# A minibinder for bacterial 2-amino-4-hydroxy-6-hydroxymethyldihydropteridine pyrophosphokinase

Target sequence: MSGEHVFVSIGTNLGDRAGHLAFALRRLGALPGTRLEALSPVYETDPVGPPPQGPYLNAVASLRTRLAPRALLAALLGIERDAGRDRGVRNAARTLDLDVLLYGDLVLDEPGLVVPHPRLAERAFVLEPLAALAPARVHPLLGETIAALAERVRDPAAVRPWLGDDAAWRASLALGSTG

Starting binder: MEPKAALRQINRNTLAILLLEPPGEYSPVKLMRVGPSRRVTTEQFATEEEAERALEEFARENQ

Predicted structure:
């Protein structure tokens, strides 16, 4: 598959978290000129700071895409917006977070488009899943491997393997199975 | 009608997503699988029952 190798973080902490993750993966796989190639393990992560929130699910997707960086960003914003509309939430921008982490080896610093993500090196909840996919990849600005960055911020109490939610998944299947 | 998607975490390194597309699609059911290699594969099915059988087989193989 031709195109640039891109990494996108997926975060969600409201309502049906597994459903929002599934929605994001469906939409990422359907982007034009784009193939969803790999997915990290899913982690459950503690929120940082106020207000009180339930835990997040975080994962990183590996894409191969012909979308230019600005076009990819616009597509991700559209996916986030649609996730809110499906739930009827008045302020939908916070129910699904999609961020471009790396876009090939590009370094961009433009209004609304900063690649690599400006806080990547600080975020265990992104670095842990990214290191599971691409530990040897070198951050094009910092010159360090993703594995080295992840080790520096590792926090296993706050970033832990997610084991699923059988009740929510079984409810979805029960609806499908009765047909 | 909105497409339905359901995610099953099978074990720490393995998950599947069942995707039900709107009526009128040629192959309206898809199953994404992610195993220990982290690669995503997608297989299409004519019916939900076929996809669910494939999901259960994948789950059994990975327990």
């Amino acid at each position: 598959m031709s195109g640039e190798h891109v990494f996108v973080s997926i975060g969600t902490n409201l309502g049906d978290r597994a459903g929002h993750l599934a929605f994001a993966l469906r939409r990422l796989g359907a982007l034009p000129g784009t193939r969803l190639e790999a997915l990290s393990p899913v982690y459950e992560t503690d929120p940082v700071g106020p207000p009180p929130q339930g835990p997040y699910l975080n994962a990183v997707a590996s894409l191969r895409t012909r979308l230019a960086p600005r076009a990819l960003l616009a597509a991700l914003l559209g996916i986030e917006r649609d996730a809110g509309r499906d739930r009827g939430v008045r302020n939908a921008a916070r129910t699904l977070d999609l961020d471009v982490l790396l876009y090939g080896d590009l370094v961009l610093d433009e209004p609304g488009l900063v690649v690599p993500h400006p806080r990547l090196a600080e975020r265990a909840f992104v670095l842990e899943p990214l290191a599971a996919l691409a530990p040897a990849r070198v951050h094009p600005l910092l010159g360090e491997t993703i594995a080295a960055l992840a080790e520096r911020v590792r926090d296993p109490a706050a970033v832990r393997p997610w084991l699923g939610d059988d009740a929510a998944w079984r409810a979805s299947l029960a609806l499908g199975s009765t047909g | 009608m909105e497409p339905k998607a359901a995610l099953r975490q099978i074990n720490r390194n393995t998950l599947a997503i069942l995707l039900l597309e709107p009526p009128g699609e040629y192959s309206p059911v898809k199953l994404m699988r992610v195993g220990p290699s982290r690669r995503v594969t997608t297989e299409q099915f004519a019916t939900e029952e076929e996809a669910e059988r494939a999901l259960e087989e994948f789950a059994r193989e990975n327990q």

All structures and binding outcomes described here were predicted, not measured.

## Trial 1: M32I+E48A

With M32I+E48A, binding was expected to fall far below that of the starting binder, which remained the working design. In the binder's third strand, M32 had packed against target L36, whereas the shorter, branched isoleucine found no lasting partner. A48, in the binder's helix, only grazed target L175.

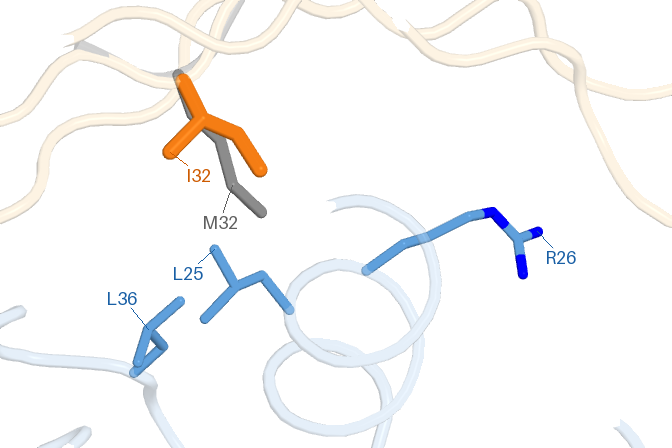
M32I near target L25, R26 and L36, with the old side chain gray, the new one orange and target residues blue. These views use one predicted model apiece and draw its polar contacts as dashes; the description keeps to bonds found in a majority of the models.

## Trial 2: A5V+N13S+I17M

A5V+N13S+I17M severely compromised predicted affinity. Loop residue 5 still touched target A22, and second-strand residue 17 still met target A22 and L25. S13 lost only a glancing loop contact with target P41. These small differences did not explain the drop.

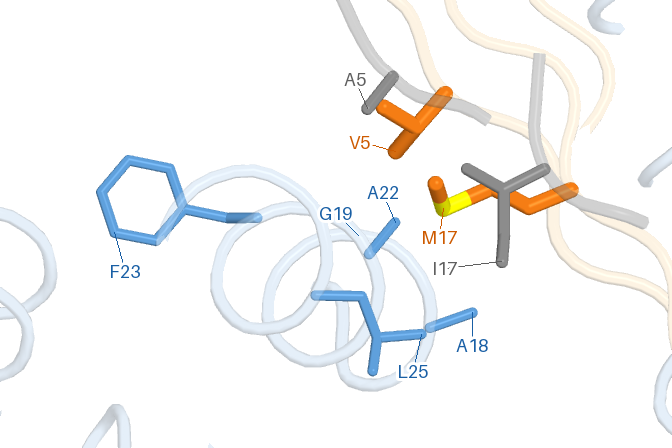
A5V and I17M near target A18, G19, A22, F23 and L25.

## Trial 3: L7H+R38F

L7H+R38F lowered modelled affinity sharply. In a different pose, first-strand residue 7 left the nonpolar L21 and W162 of the target, and the histidine hydrogen-bonded to target D16. Loop residue 38 kept its main-chain bond to target L39 but lost the arginine's hydrogen bonds to the target's L39 and S40 backbone.

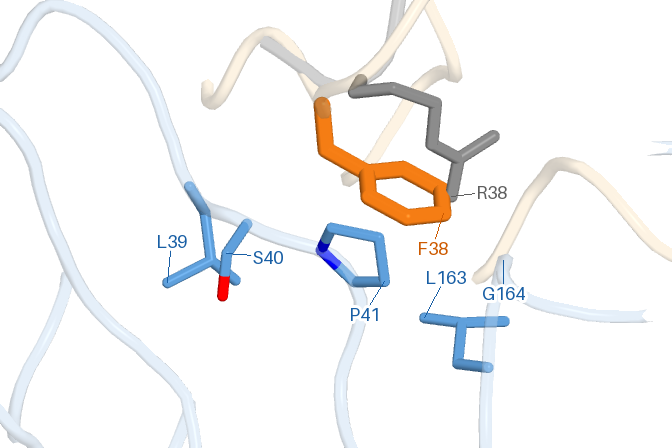
R38F near target L39, S40, P41, L163 and G164, with the old binder laid onto the new pose.

## Trial 4: A5D+I17V

With A5D+I17V, binding was expected to increase, and this variant became the working design. Where A5 had touched target A22, D5 formed a salt bridge with target R26. The smaller V17 kept target A22 but no longer reached L25. The charge pair plausibly supplied the gain, although neither change was tested alone.

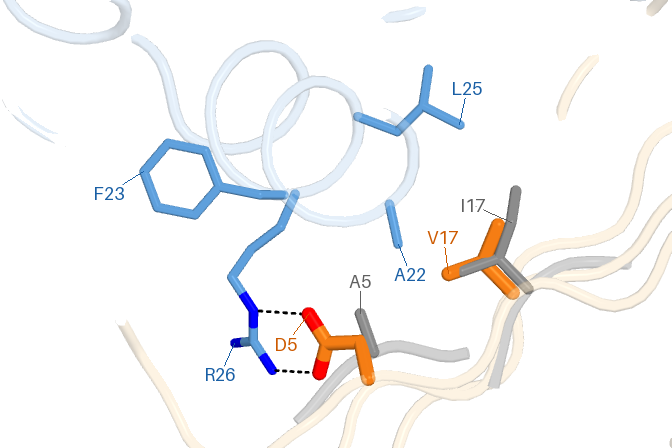
A5D and I17V near target A22, F23, L25 and R26.

## Trial 5: D5A+M32I+R38Q

D5A+M32I+R38Q greatly weakened predicted binding. Alanine gave up the salt bridge to target R26, and I32 touched target L25 but not L36. As the pose shifted, Q38 hydrogen-bonded to the backbone of target A132 in place of the arginine's partners, L39 and S40. Any of these losses could have contributed.

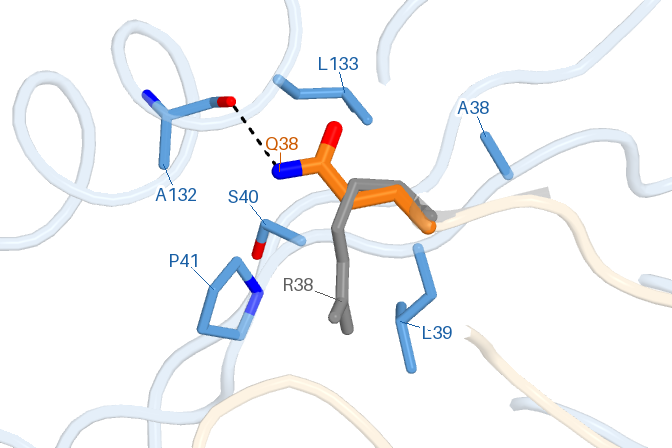
R38Q near target A38, L39, S40, P41, A132 and L133.

## Trial 6: R8K+V17A

R8K+V17A left computed affinity about the same and was not carried forward. In the first strand, lysine preserved the arginine's salt bridge with target D166 and its packing on W169, as suited another long, positive side chain. A17 only brushed target A22, suggesting that position 17 needed little bulk.

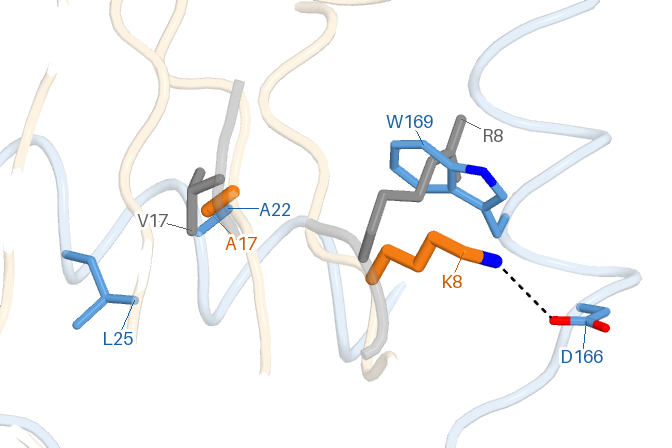
R8K and V17A near target A22, L25, D166 and W169.

## Trial 7: E2Y+L7F+R39F

With E2Y+L7F+R39F, expected binding dropped steeply. No reliable pose emerged, so the new contacts could not be read. Binder loop residues E2 and R39 had made little or no contact, whereas L7 had nestled against target L21, A22 and W162. A rigid ring may have fitted that site poorly.

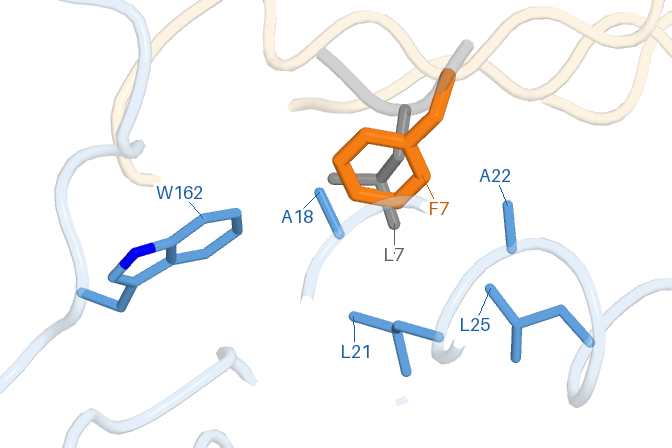
L7F near target A18, L21, A22, L25 and W162.

## Trial 8: D5T+I10V+V40T

D5T+I10V+V40T badly compromised predicted affinity, and the binder could not be placed with confidence. T5 lacked the charge to pair with target R26. First-strand I10 had bonded to target R170 through its backbone. Loop residue V40 had packed on target L36, E37 and A38, where threonine's hydroxyl may have been unwelcome.

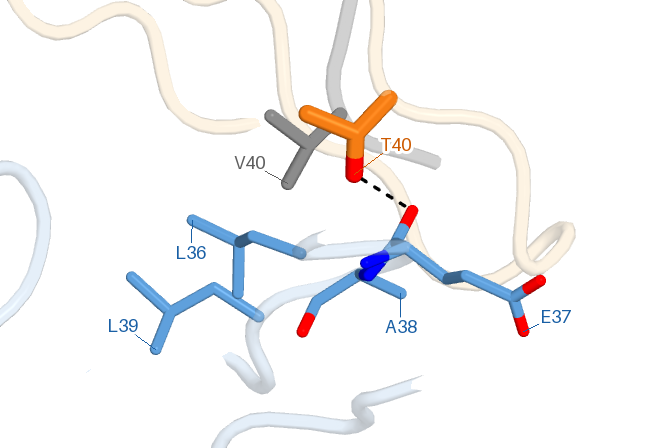
V40T near target L36, E37, A38 and L39.

## Trial 9: I10Q+L19A+R38L

I10Q+L19A+R38L reduced modelled affinity substantially. The pose shifted, and Q10 lost the backbone bond to target R170. Second-strand residue 19 still touched target R26, but that arginine's salt bridge with binder E21 disappeared. L38 packed on target P41, A132 and L133, though its side chain could donate no hydrogen bonds.

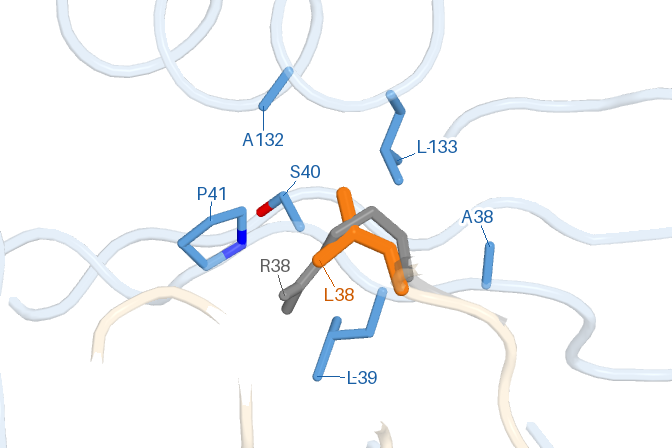
R38L near target A38, L39, S40, P41, A132 and L133.

## Trial 10: L7M+V40S

With L7M+V40S, binding was expected to decrease greatly, and the pose was again uncertain. Methionine kept position 7 nonpolar but altered the shape offered to target L21, A22 and W162. Serine put a small polar group where valine had packed along the target's L36–A38 strand. Either could have loosened the fit.

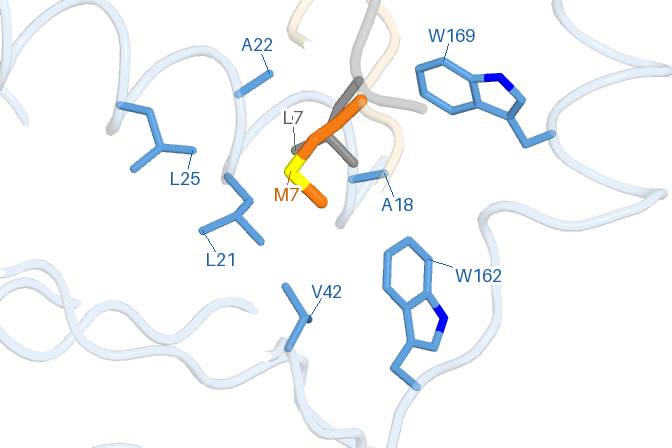
L7M near target A18, L21, A22, L25, V42, W162 and W169.

## Trial 11: L7A+R39Q+E52I

L7A+R39Q+E52I cost much of the predicted affinity. A7 only skimmed the target patch that leucine had covered, while Q39 stayed as peripheral as the arginine. In the binder's helix, I52 gained packing on target L173, apparently too little to offset the thinner contact at position 7.

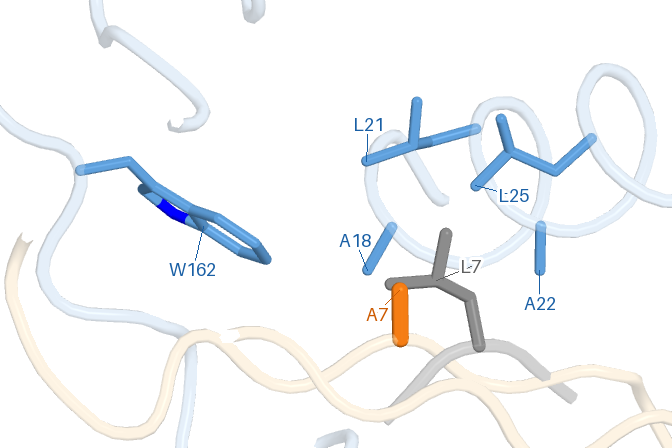
L7A near target A18, L21, A22, L25 and W162.

## Trial 12: L7I+R38V

L7I+R38V lowered computed affinity markedly. I7 retained the leucine's partners and added target A18, although neighbouring binder Q9 lost target W162. V38 kept the main-chain bond to target L39 but gave up P41 and the arginine's additional hydrogen bonds. The contacts could not show whether the altered branching at 7 or the short side chain at 38 mattered more.

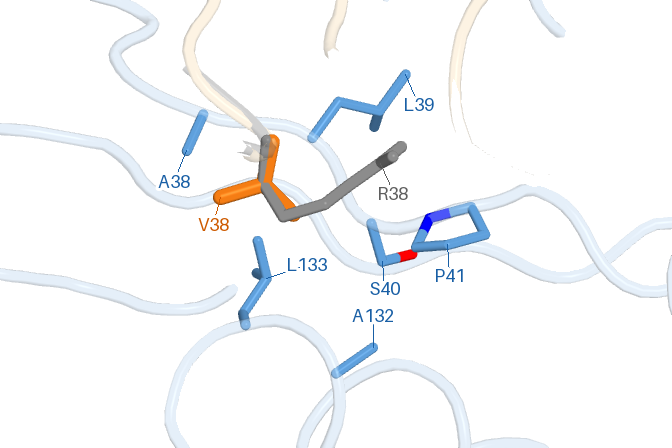
R38V near target A38, L39, S40, P41, A132 and L133.

## Trial 13: Q9E+R38W

With Q9E+R38W, binding was expected to weaken considerably. First-strand E9 formed a salt bridge with target R170 but abandoned the glutamine's packing on W162, L163 and G164. Bulky W38 held only target L39. In the shifted pose, binder L7 lost target W162 and binder R8 lost target D166 and W169, which probably outweighed the new charge pair.

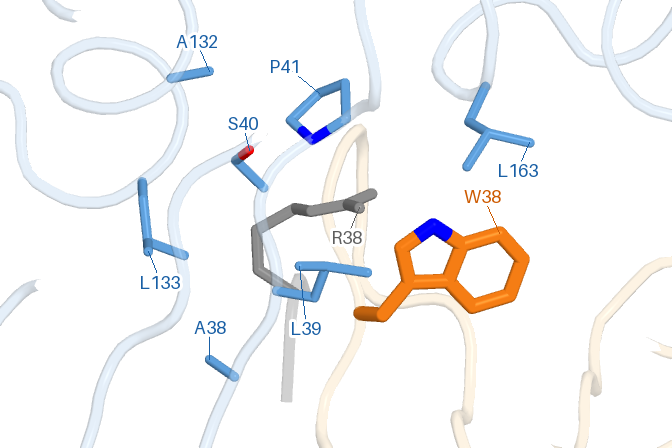
R38W near target A38, L39, S40, P41, A132, L133 and L163.

## Trial 14: L19F+E48L+E52L

L19F+E48L+E52L boosted predicted affinity and gave the new working design. F19 kept target R26 and added L25. Neither helix glutamate had made steady contact, but L48 packed on target L173 and S177, and L52 on W169 and L173. The pose shifted, bringing binder A6 and L18 onto target W169 while binder R8 lost its bridge to target D166. Broader nonpolar burial probably explained the combined gain.

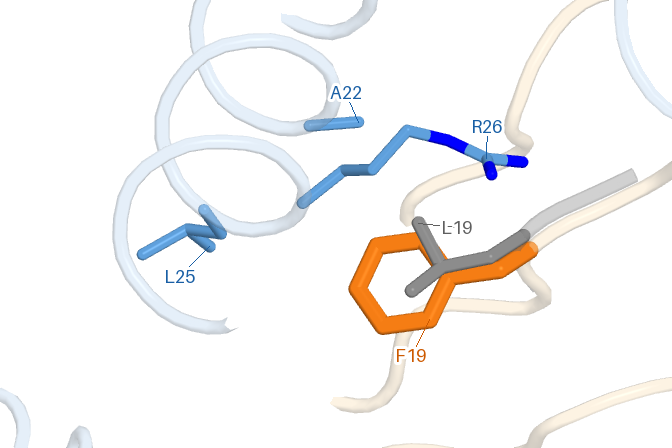
L19F near target A22, L25 and R26.

## Trial 15: Y26E+R38F

Y26E+R38F kept modelled affinity roughly unchanged and was not adopted. Binder loop position 26 stayed clear of the target. F38 lost the arginine's additional hydrogen bonds but retained the main-chain bond to target L39 and packed on P41, A132 and L133. Arginine was therefore replaceable in this background, which hinted that L7H had been the costlier change in trial 3.

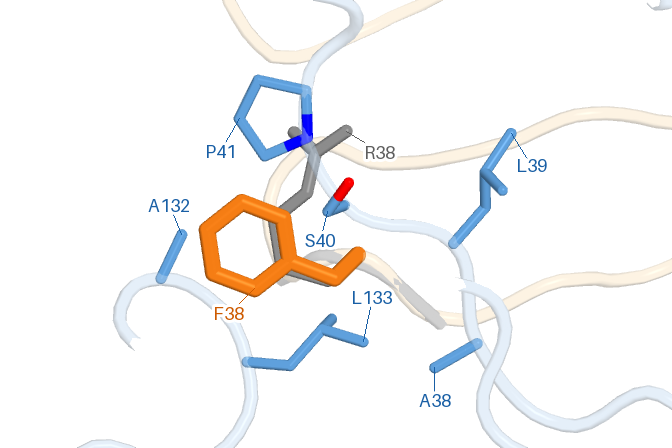
R38F near target A38, L39, S40, P41, A132 and L133.

## What the target asks of a binder

The best design came from trial 14 and carried A5D+I17V+L19F+E48L+E52L. It had a confidently modelled interface and was predicted to bind better than the starting binder.

Final sequence: MEPKDALRQINRNTLAVLFLEPPGEYSPVKLMRVGPSRRVTTEQFATLEEALRALEEFARENQ

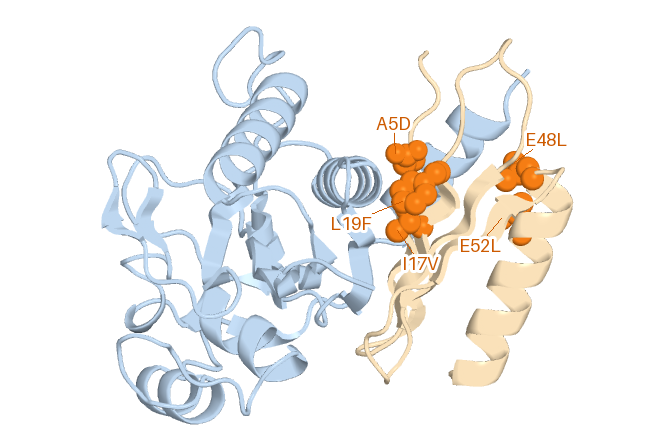
The whole final complex, with the target pale blue, the binder pale orange and side chains that differ from the start as orange spheres.

The predictions favored broad nonpolar coverage: binder L7 against target L21, A22 and W162; M32 and F19 around target L25; and L48 and L52 along the target helix bearing W169 and L173. They also favored acidic partners for target R26, supplied by binder D5 and E21, and Q9 beside target W162. Binder R38 and V40 held the target's E37–L39 strand through main-chain hydrogen bonds and packing. Lysine at 8, alanine at 17 and, in the best design, phenylalanine at 38 appeared tolerable.

The predictions argued against replacing L7, even conservatively, putting a hydroxyl at 40, using isoleucine at 32, removing the charge at 5, or placing glutamine, leucine, valine or tryptophan at 38. Because every trial combined changes, these preferences remained inferences about individual positions.